A glutamate stood among leucines on one helix of the target, a charge in an otherwise greasy patch. The target was a Gfo/Idh/MocA family protein from Aeromonas, possibly a single domain of it, and the binder was a 121-residue nanobody.

Target sequence: MQQRSSDQPLRWGIAGAGAIARRFCQDVNGHASDSRVVAIAARDQARAQDFADEQGLPHAHGSYQALAESPEVEAVYVAVIHPEHAALIELMLLAGKHVLVEKPAVTRVVDWDRLV

Starting nanobody: EVQLVESGGGLVQAGGFLRLSCELRGSTSSTRAVAWFRQAPGKEREFVAGMFNSEYYAEFVKGRFTISRDNAKSTVYLQMSSLKPEDTAIYFCARLELRRGLLLRLTPPYWGRGTQVTVSS

This is the structural model for those sequences.
């Protein structure tokens, strides 16, 4: 399980490269000072890379397994549409990630710190 | 106190197979997340296989290992086949409990003493 330094932003990855994921990137990178989106995953490398380029993310993965195994990622927002939801949650949990299933309506530093 | 007792390790030639067992002694709550990890000399402990409601495997497993669970015996198994020298490590079983909050996470693993697997070329 990856250890987290409390003086660095929580590093997020997103599973699913759609509109929900774009909103999450904007909310976190635009408003949260203690969190940062660093990675995106989709089932296709080209789609993930396009999303990363659009949102300015340093890492793009062509599979959810690759995101689960990424040492750059501490927490995962599962942004895929049912029915893949449960399998992805379990995968990310077993890979040692903190998992957000439902996006909170919060962007303040204190609220994001409570997530960890 | 929860105790984890791994067994079934040993020396095997490449291409061989082993079945690892992990007995969960003193378990007081049911959780569905159990996992196997391994640690080679000089390397960090890494995930091998886990079982929540379904089975999950690290990419390097590539279909060679199967995790299973016998709740009546409080035992978790790792069936290993097509073993490679790269699989040489101490294998640890782990019990993890789901923590629910705004984020989901598994608790830090309860670790056993491990069982050595050595795969010769």
């Amino acid at each position: 399980m990856q250890q987290r330094s409390s003086d660095q932003p929580l590093r997020w990855g997103i599973a699913g490269a759609g509109a929900i994921a774009r909103r999450f990137c904007q909310d976190v990178n635009g408003h949260a000072s203690d969190s940062r989106v660093v990675a995106i995953a989709a089932r296709d490398q080209a789609r993930a890379q396009d999303f990363a380029d659009e949102q300015g993310l340093p890492h793009a993965h062509g599979s959810y397994q690759a995101l689960a195994e990424s040492p750059e990622v501490e927490a995962v927002y599962v942004a895929v549409i049912h029915p893949e939801h449960a399998a992805l949650i379990e995968l990310m949990l077993l890979a040692g990630k903190h998992v957000l299933v439902e996006k909170p309506a919060v962007t303040r530093v204190v609220d994001w710190d409570r997530l960890v | 106190e929860v105790q984890l007792v791994e067994s079934g390790g040993g020396l095997v030639q490449a291409g061989g197979f082993l079945r690892l067992s992990c007995e969960l002694r003193g378990s007081t709550s049911s959780t569905r997340a159990v996992a196997w990890f391994r640690q080679a000399p000089g390397k960090e402990r890494e995930f091998v296989a886990g079982m929540f409601n379904s089975e999950y495997y690290a990419e390097f497993v590539k279909g060679r290992f199967t995790i299973s669970r016998d709740n009546a015996k409080s035992t978790v198994y790792l069936q290993m086949s097509s073993l490679k020298p790269e699989d040489t490590a101490i294998y640890f079983c782990a019990r993890l409990e789901l923590r629910r909050g705004l984020l989901l996470r598994l608790t830090p693993p309860y670790w056993g003493r491990g069982t050595q697997v050595t795969v010769s070329s």

Residues are numbered sequentially along each chain, not by an antibody scheme. Every structure and effect described here came from computational prediction, and none was measured.

At the start, the nanobody's CDR2 loop met that glutamate, E90, through F52, N53 and Y56. Its CDR3 loop laid leucines against the target's helical L93 and L94 and against strand residues W12, H98 and L100. Each candidate was built on the best design so far, called the baseline, and compared with it.

The first candidate combined F52L in CDR2 with P109Q in CDR3. F52 had rested on the target's E90, while P109 had no lasting contact. The pair was predicted to make a tighter binder and became the baseline. The pose shifted, and L52 touched L94 and W112 as well as E90. The binder's L98 also reached W112 and its R100 paired with D113, although Y56 lost a hydrogen bond to A87. The smaller leucine may have let the loops settle against W112, but Q109, still without steady contact, could also have contributed.

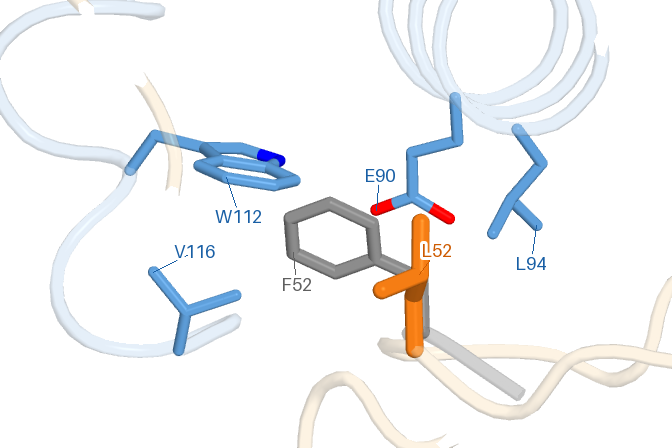
F52L beside target E90, L94 and W112, with the old binder laid onto the new pose, the old side chain gray, the new one orange and target residues blue. Each close-up shows one of several predicted models, with close polar atoms joined by dashes; the text goes by what most predictions agree on, which may be fewer bonds.

Next came L52R and S54I, both in CDR2. L52 had lain against the target's E90, L94 and W112, and S54 had only grazed E90. Predicted affinity increased, and both substitutions were carried forward. R52 formed a salt bridge with E90 and a hydrogen bond to the backbone of W112. I54 bonded to E90 through its backbone and covered L91 and L94, while the binder's R100 lost its salt bridge. Arginine offers a hydrocarbon stem with a positive tip, which plausibly suited an acid set among nonpolar residues.

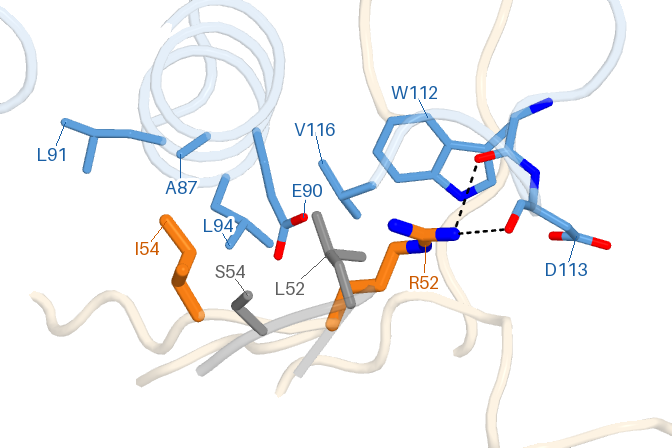
L52R and S54I with target E90, L91, L94 and W112.

R32D in CDR1 was tried with N53S in CDR2. In the new baseline, R32 formed a salt bridge with the target's D113, and N53 hydrogen-bonded to E90 through both side chain and backbone. In summary, the predicted change was neutral, and the baseline stayed. D32 made no steady contact, while S53 kept the backbone bond and touched V116. The salt bridge seemed dispensable, as exposed ion pairs often are.

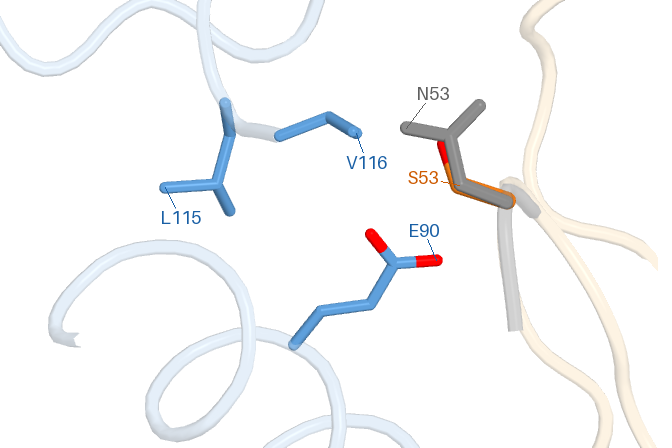
N53S with target E90, L115 and V116.

N53S was then paired with T28I, at a CDR1 position that had no regular contact with the target. The computed verdict on binding was again neutral. I28 found no partner, and S53 retained only the backbone bond to E90. This suggested that the asparagine side chain added little.

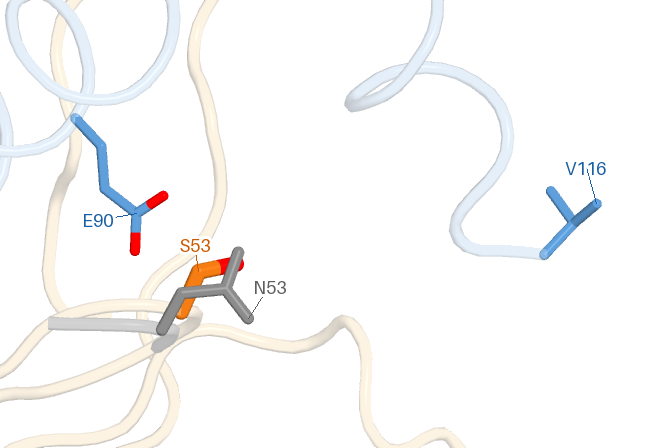
N53S with target E90 and V116.

Another candidate joined A33I in CDR1 to Y56R in CDR2. A33 had brushed the target's L94, whereas Y56 had lain across E69, L91, L94 and A95 and bonded to the backbone of A68. The predicted effect was strongly unfavorable. No reliable pose emerged, so the cause could only be inferred: isoleucine may have crowded position 33, or arginine may have replaced the ring poorly on a largely nonpolar surface.

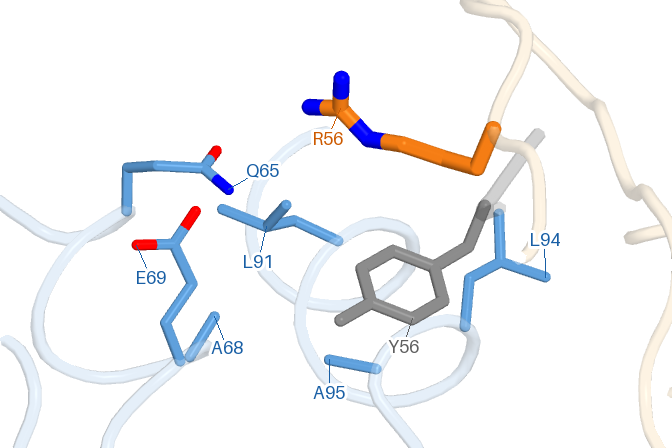
Y56R with target A68, E69, L91, L94 and A95.

L98I and L106R altered CDR3 leucines that both touched the target's L93, with L98 also on W112 and L106 on L94. The pair presumably made the binder far inferior to the baseline, and the model could not place it with confidence. A charge against the target's leucines would be costly, although the changed branching at position 98 could also have mattered.

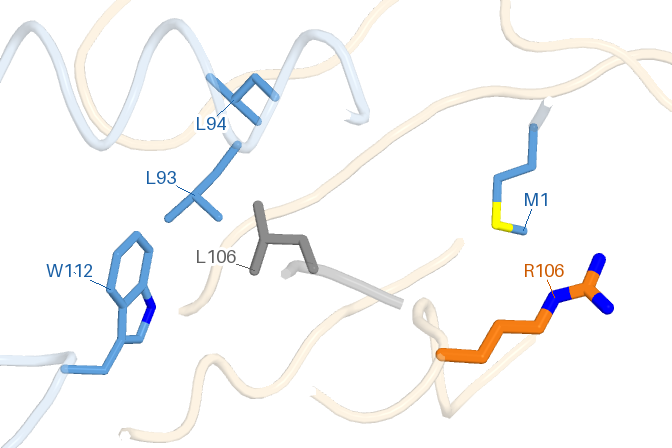
L106R laid onto the earlier design's pose, with target L93, L94 and W112.

T31I in CDR1 accompanied I54S in CDR2. T31 had barely reached the target's W112, and I54 had covered E90, L91 and L94. The resulting binder was likely neither tighter nor looser, and was not kept. I31 made no steady contact. S54 gave up the packing but added a side-chain hydrogen bond to E90, while N53 lost one. Position 54 apparently accepted either chemistry, which hinted that R52 mattered more in the earlier gain.

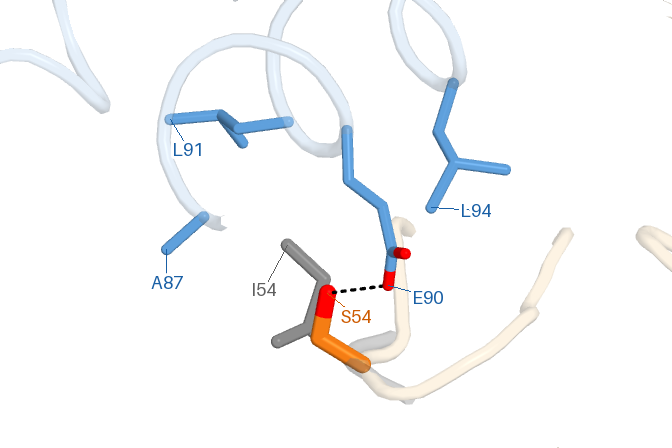
I54S with target A87, E90, L91 and L94.

Tyrosines entered CDR2 and CDR3 with G50Y and L103Y. G50 had scarcely touched the target's L94, and L103 had nestled among W12, H98, V99 and L100. Modelled affinity decreased sharply. Y50 packed on E90 and L94 and hydrogen-bonded to E90, while R52 lost its salt bridge and packing there. Y103 no longer reached L100. The ring at position 50 may have displaced the arginine, so that new contacts came at the expense of a more useful one.

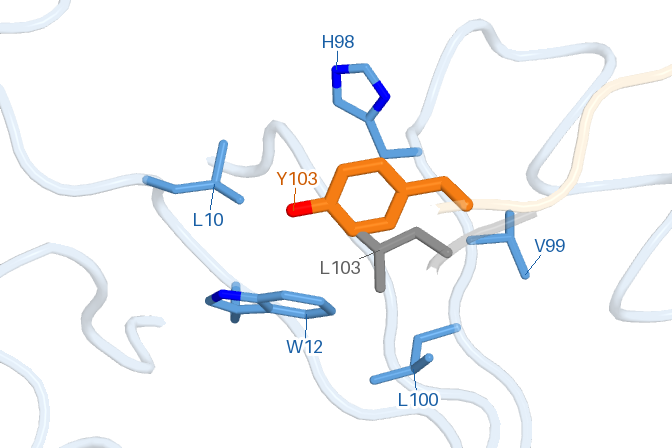
L103Y with target W12, H98, V99 and L100.

E55T and Y56F changed neighbors in CDR2. E55 had no stable contact, and the hydroxyl-bearing Y56 had bonded to the target's A68 backbone while lying over the L91 and L94 patch. The prediction amounted to a neutral change. T55 stayed clear, and F56 lost the hydrogen bond but packed on A68, E69, L91, L94 and A95. The ring, more than its hydroxyl, appeared to do the work.

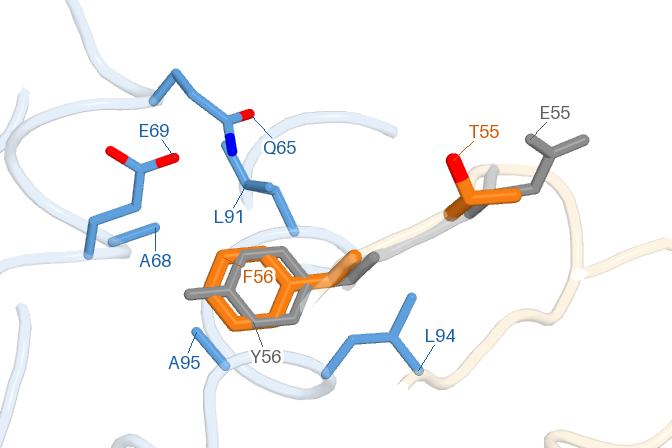
Y56F and E55T with target A68, E69, L91, L94 and A95.

R52M and N53L replaced polar CDR2 side chains that had both engaged the target's E90, with R52 also bonding to W112. Here the computed verdict was unfavorable. M52 packed on E90, L94 and W112 without the salt bridge or hydrogen bond, and L53 kept only its backbone bond. Since serine had been tolerated at position 53, losing the arginine was the likelier cause.

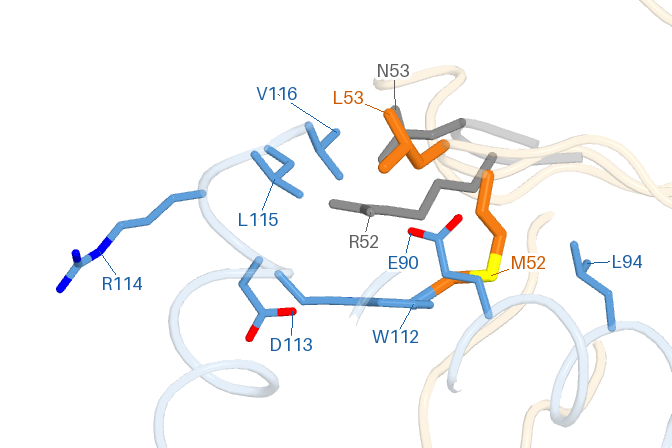
R52M and N53L with target E90, L94 and W112.

In CDR1, R32L and A33V replaced the partner of the target's D113 and the alanine that skimmed L94. The modelled effect was heavily unfavorable, and no trustworthy pose was found. The salt bridge had already been removed without evident cost, so suspicion fell on valine, a branched side chain where space may have been scarce.

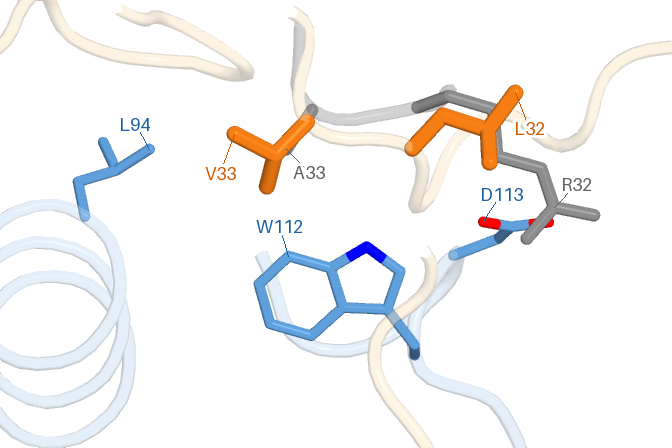
A33V and R32L laid onto the earlier design's pose, with target L94, W112 and D113.

I54S returned alongside L104G in CDR3. I54 had packed on the target's helix around E90, and L104 had made a backbone-to-backbone hydrogen bond with strand residue V99. This candidate was predicted to be inferior to the baseline. G104 preserved that bond, and S54 behaved as before, so the contacts offered little explanation. Glycine's flexibility may have made the loop harder to hold against the strand.

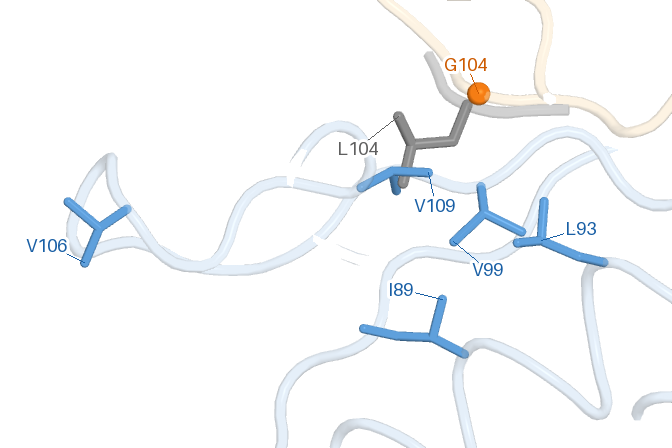
L104G with target I89, L93 and V99.

R100N and L106V both lay in CDR3. R100 had lightly touched the target's V110, D111 and W112, and L106 had sat on L93 and L94. Together they likely made a much looser binder, whose placement was uncertain. Valine is nonpolar but shorter than leucine and may have failed to reach the helix, though a role for R100N could not be excluded.

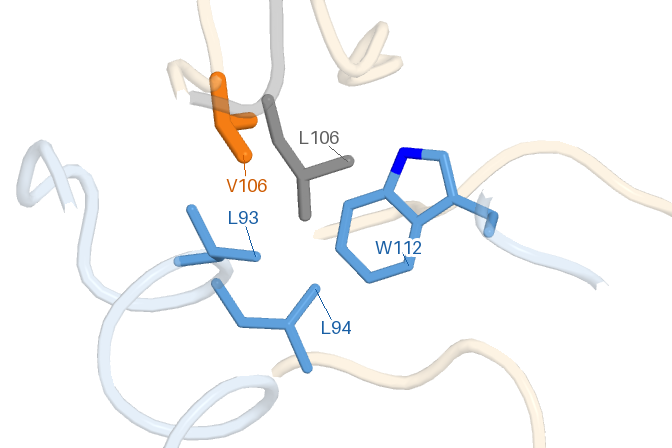
L106V with target L93, L94 and W112.

A33G in CDR1 was combined with L102F in CDR3. The old residues had made only glancing contact, A33 with the target's L94 and L102 with its L100. Predicted affinity was maintained, and the baseline stood. G33 grazed W112, and F102 packed on L100 without evident benefit. Tolerance of glycine fitted the idea that position 33 needed to stay small.

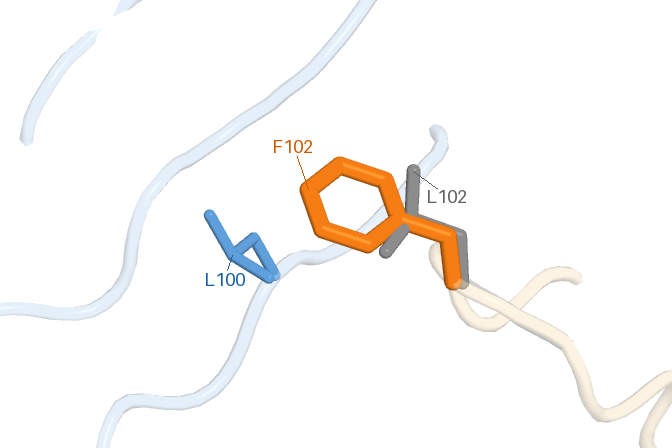
L102F with target L100.

G50Y was next paired with L106T. G50 had been just within reach of the target's L94, and L106 had pressed on both L93 and L94. The predicted result was a large setback, with no dependable pose. Either substitution could have been responsible, since tyrosine might again have crowded CDR2, and threonine put a short, polar side chain against leucines.

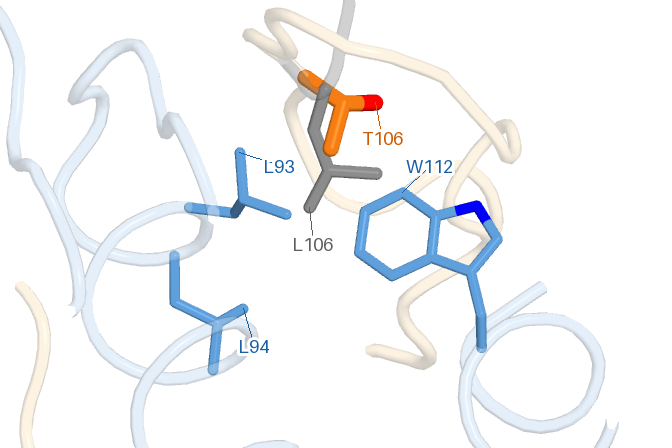
L106T with target L93, L94 and W112.

R52F restored the original CDR2 residue, together with L104H in CDR3. R52 had held the target's E90 and W112, and L104 had paired with the V99 backbone. The modelled verdict was strongly unfavorable. The pose shifted and F52 touched only E90, while H104 kept the backbone bond and packed on V101. Losing the arginine's interactions probably mattered, but histidine may have shared the blame.

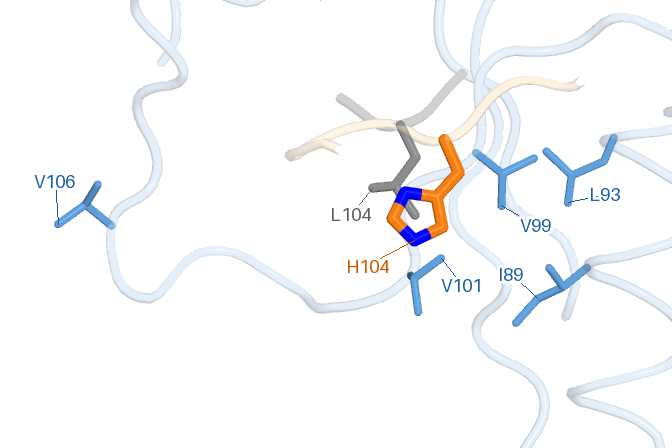
L104H with target I89, L93, V99 and V101.

A33Y in CDR1 came with R105F in CDR3. A33 had lain at the edge of the target's L94, and R105 had packed on H98 and hydrogen-bonded to it. The computed effect was severely unfavorable, and the binding mode was unresolved. Bulk at position 33 was again a plausible cause, as was the loss of a polar partner for H98.

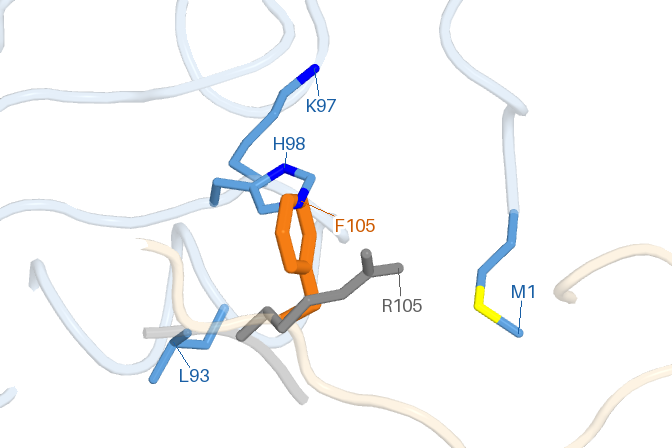
R105F laid onto the earlier design's pose, with target L93, K97 and H98.

The best design overall was the second candidate, which differed from the start by F52R, S54I and P109Q. It was predicted to bind far better than the starting nanobody, with moderate confidence in the modelled interface.

Final nanobody: EVQLVESGGGLVQAGGFLRLSCELRGSTSSTRAVAWFRQAPGKEREFVAGMRNIEYYAEFVKGRFTISRDNAKSTVYLQMSSLKPEDTAIYFCARLELRRGLLLRLTPQYWGRGTQVTVSS

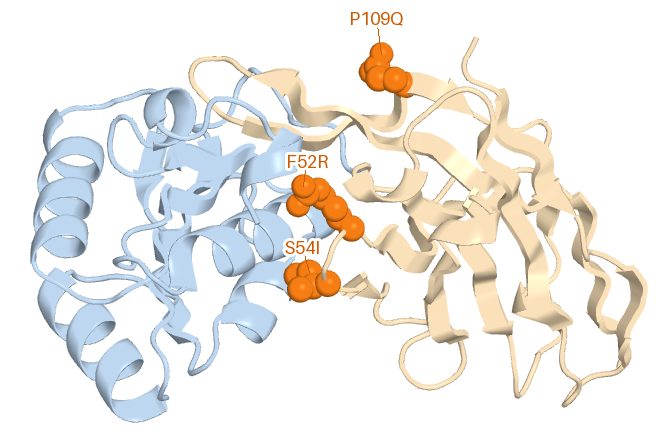
The whole final complex, with the target pale blue, the binder pale orange and the side chains that differ from the start as orange spheres.

The predictions favored a binder that answered the target's E90 with a positive charge and covered the leucines around it. Arginine at binder position 52 did this best, while also bonding to the backbone of W112. An aromatic ring at 56, tyrosine or phenylalanine, suited the surface around L91 and L94. In CDR3, the favored arrangement kept leucines at 98 and 106 against the helix, L103 on the strands, the L104 backbone paired with V99, and R105 beside H98. Binder positions 28, 31, 32, 53, 54, 55 and 102 each accepted a substitution.

The predictions argued against anything larger than alanine at binder position 33, tyrosine at 50, nonpolar replacements for R52, glycine or histidine at 104, and shorter or polar residues at 106. Because substitutions always came in pairs, these preferences rested on recurring patterns and remained inferences.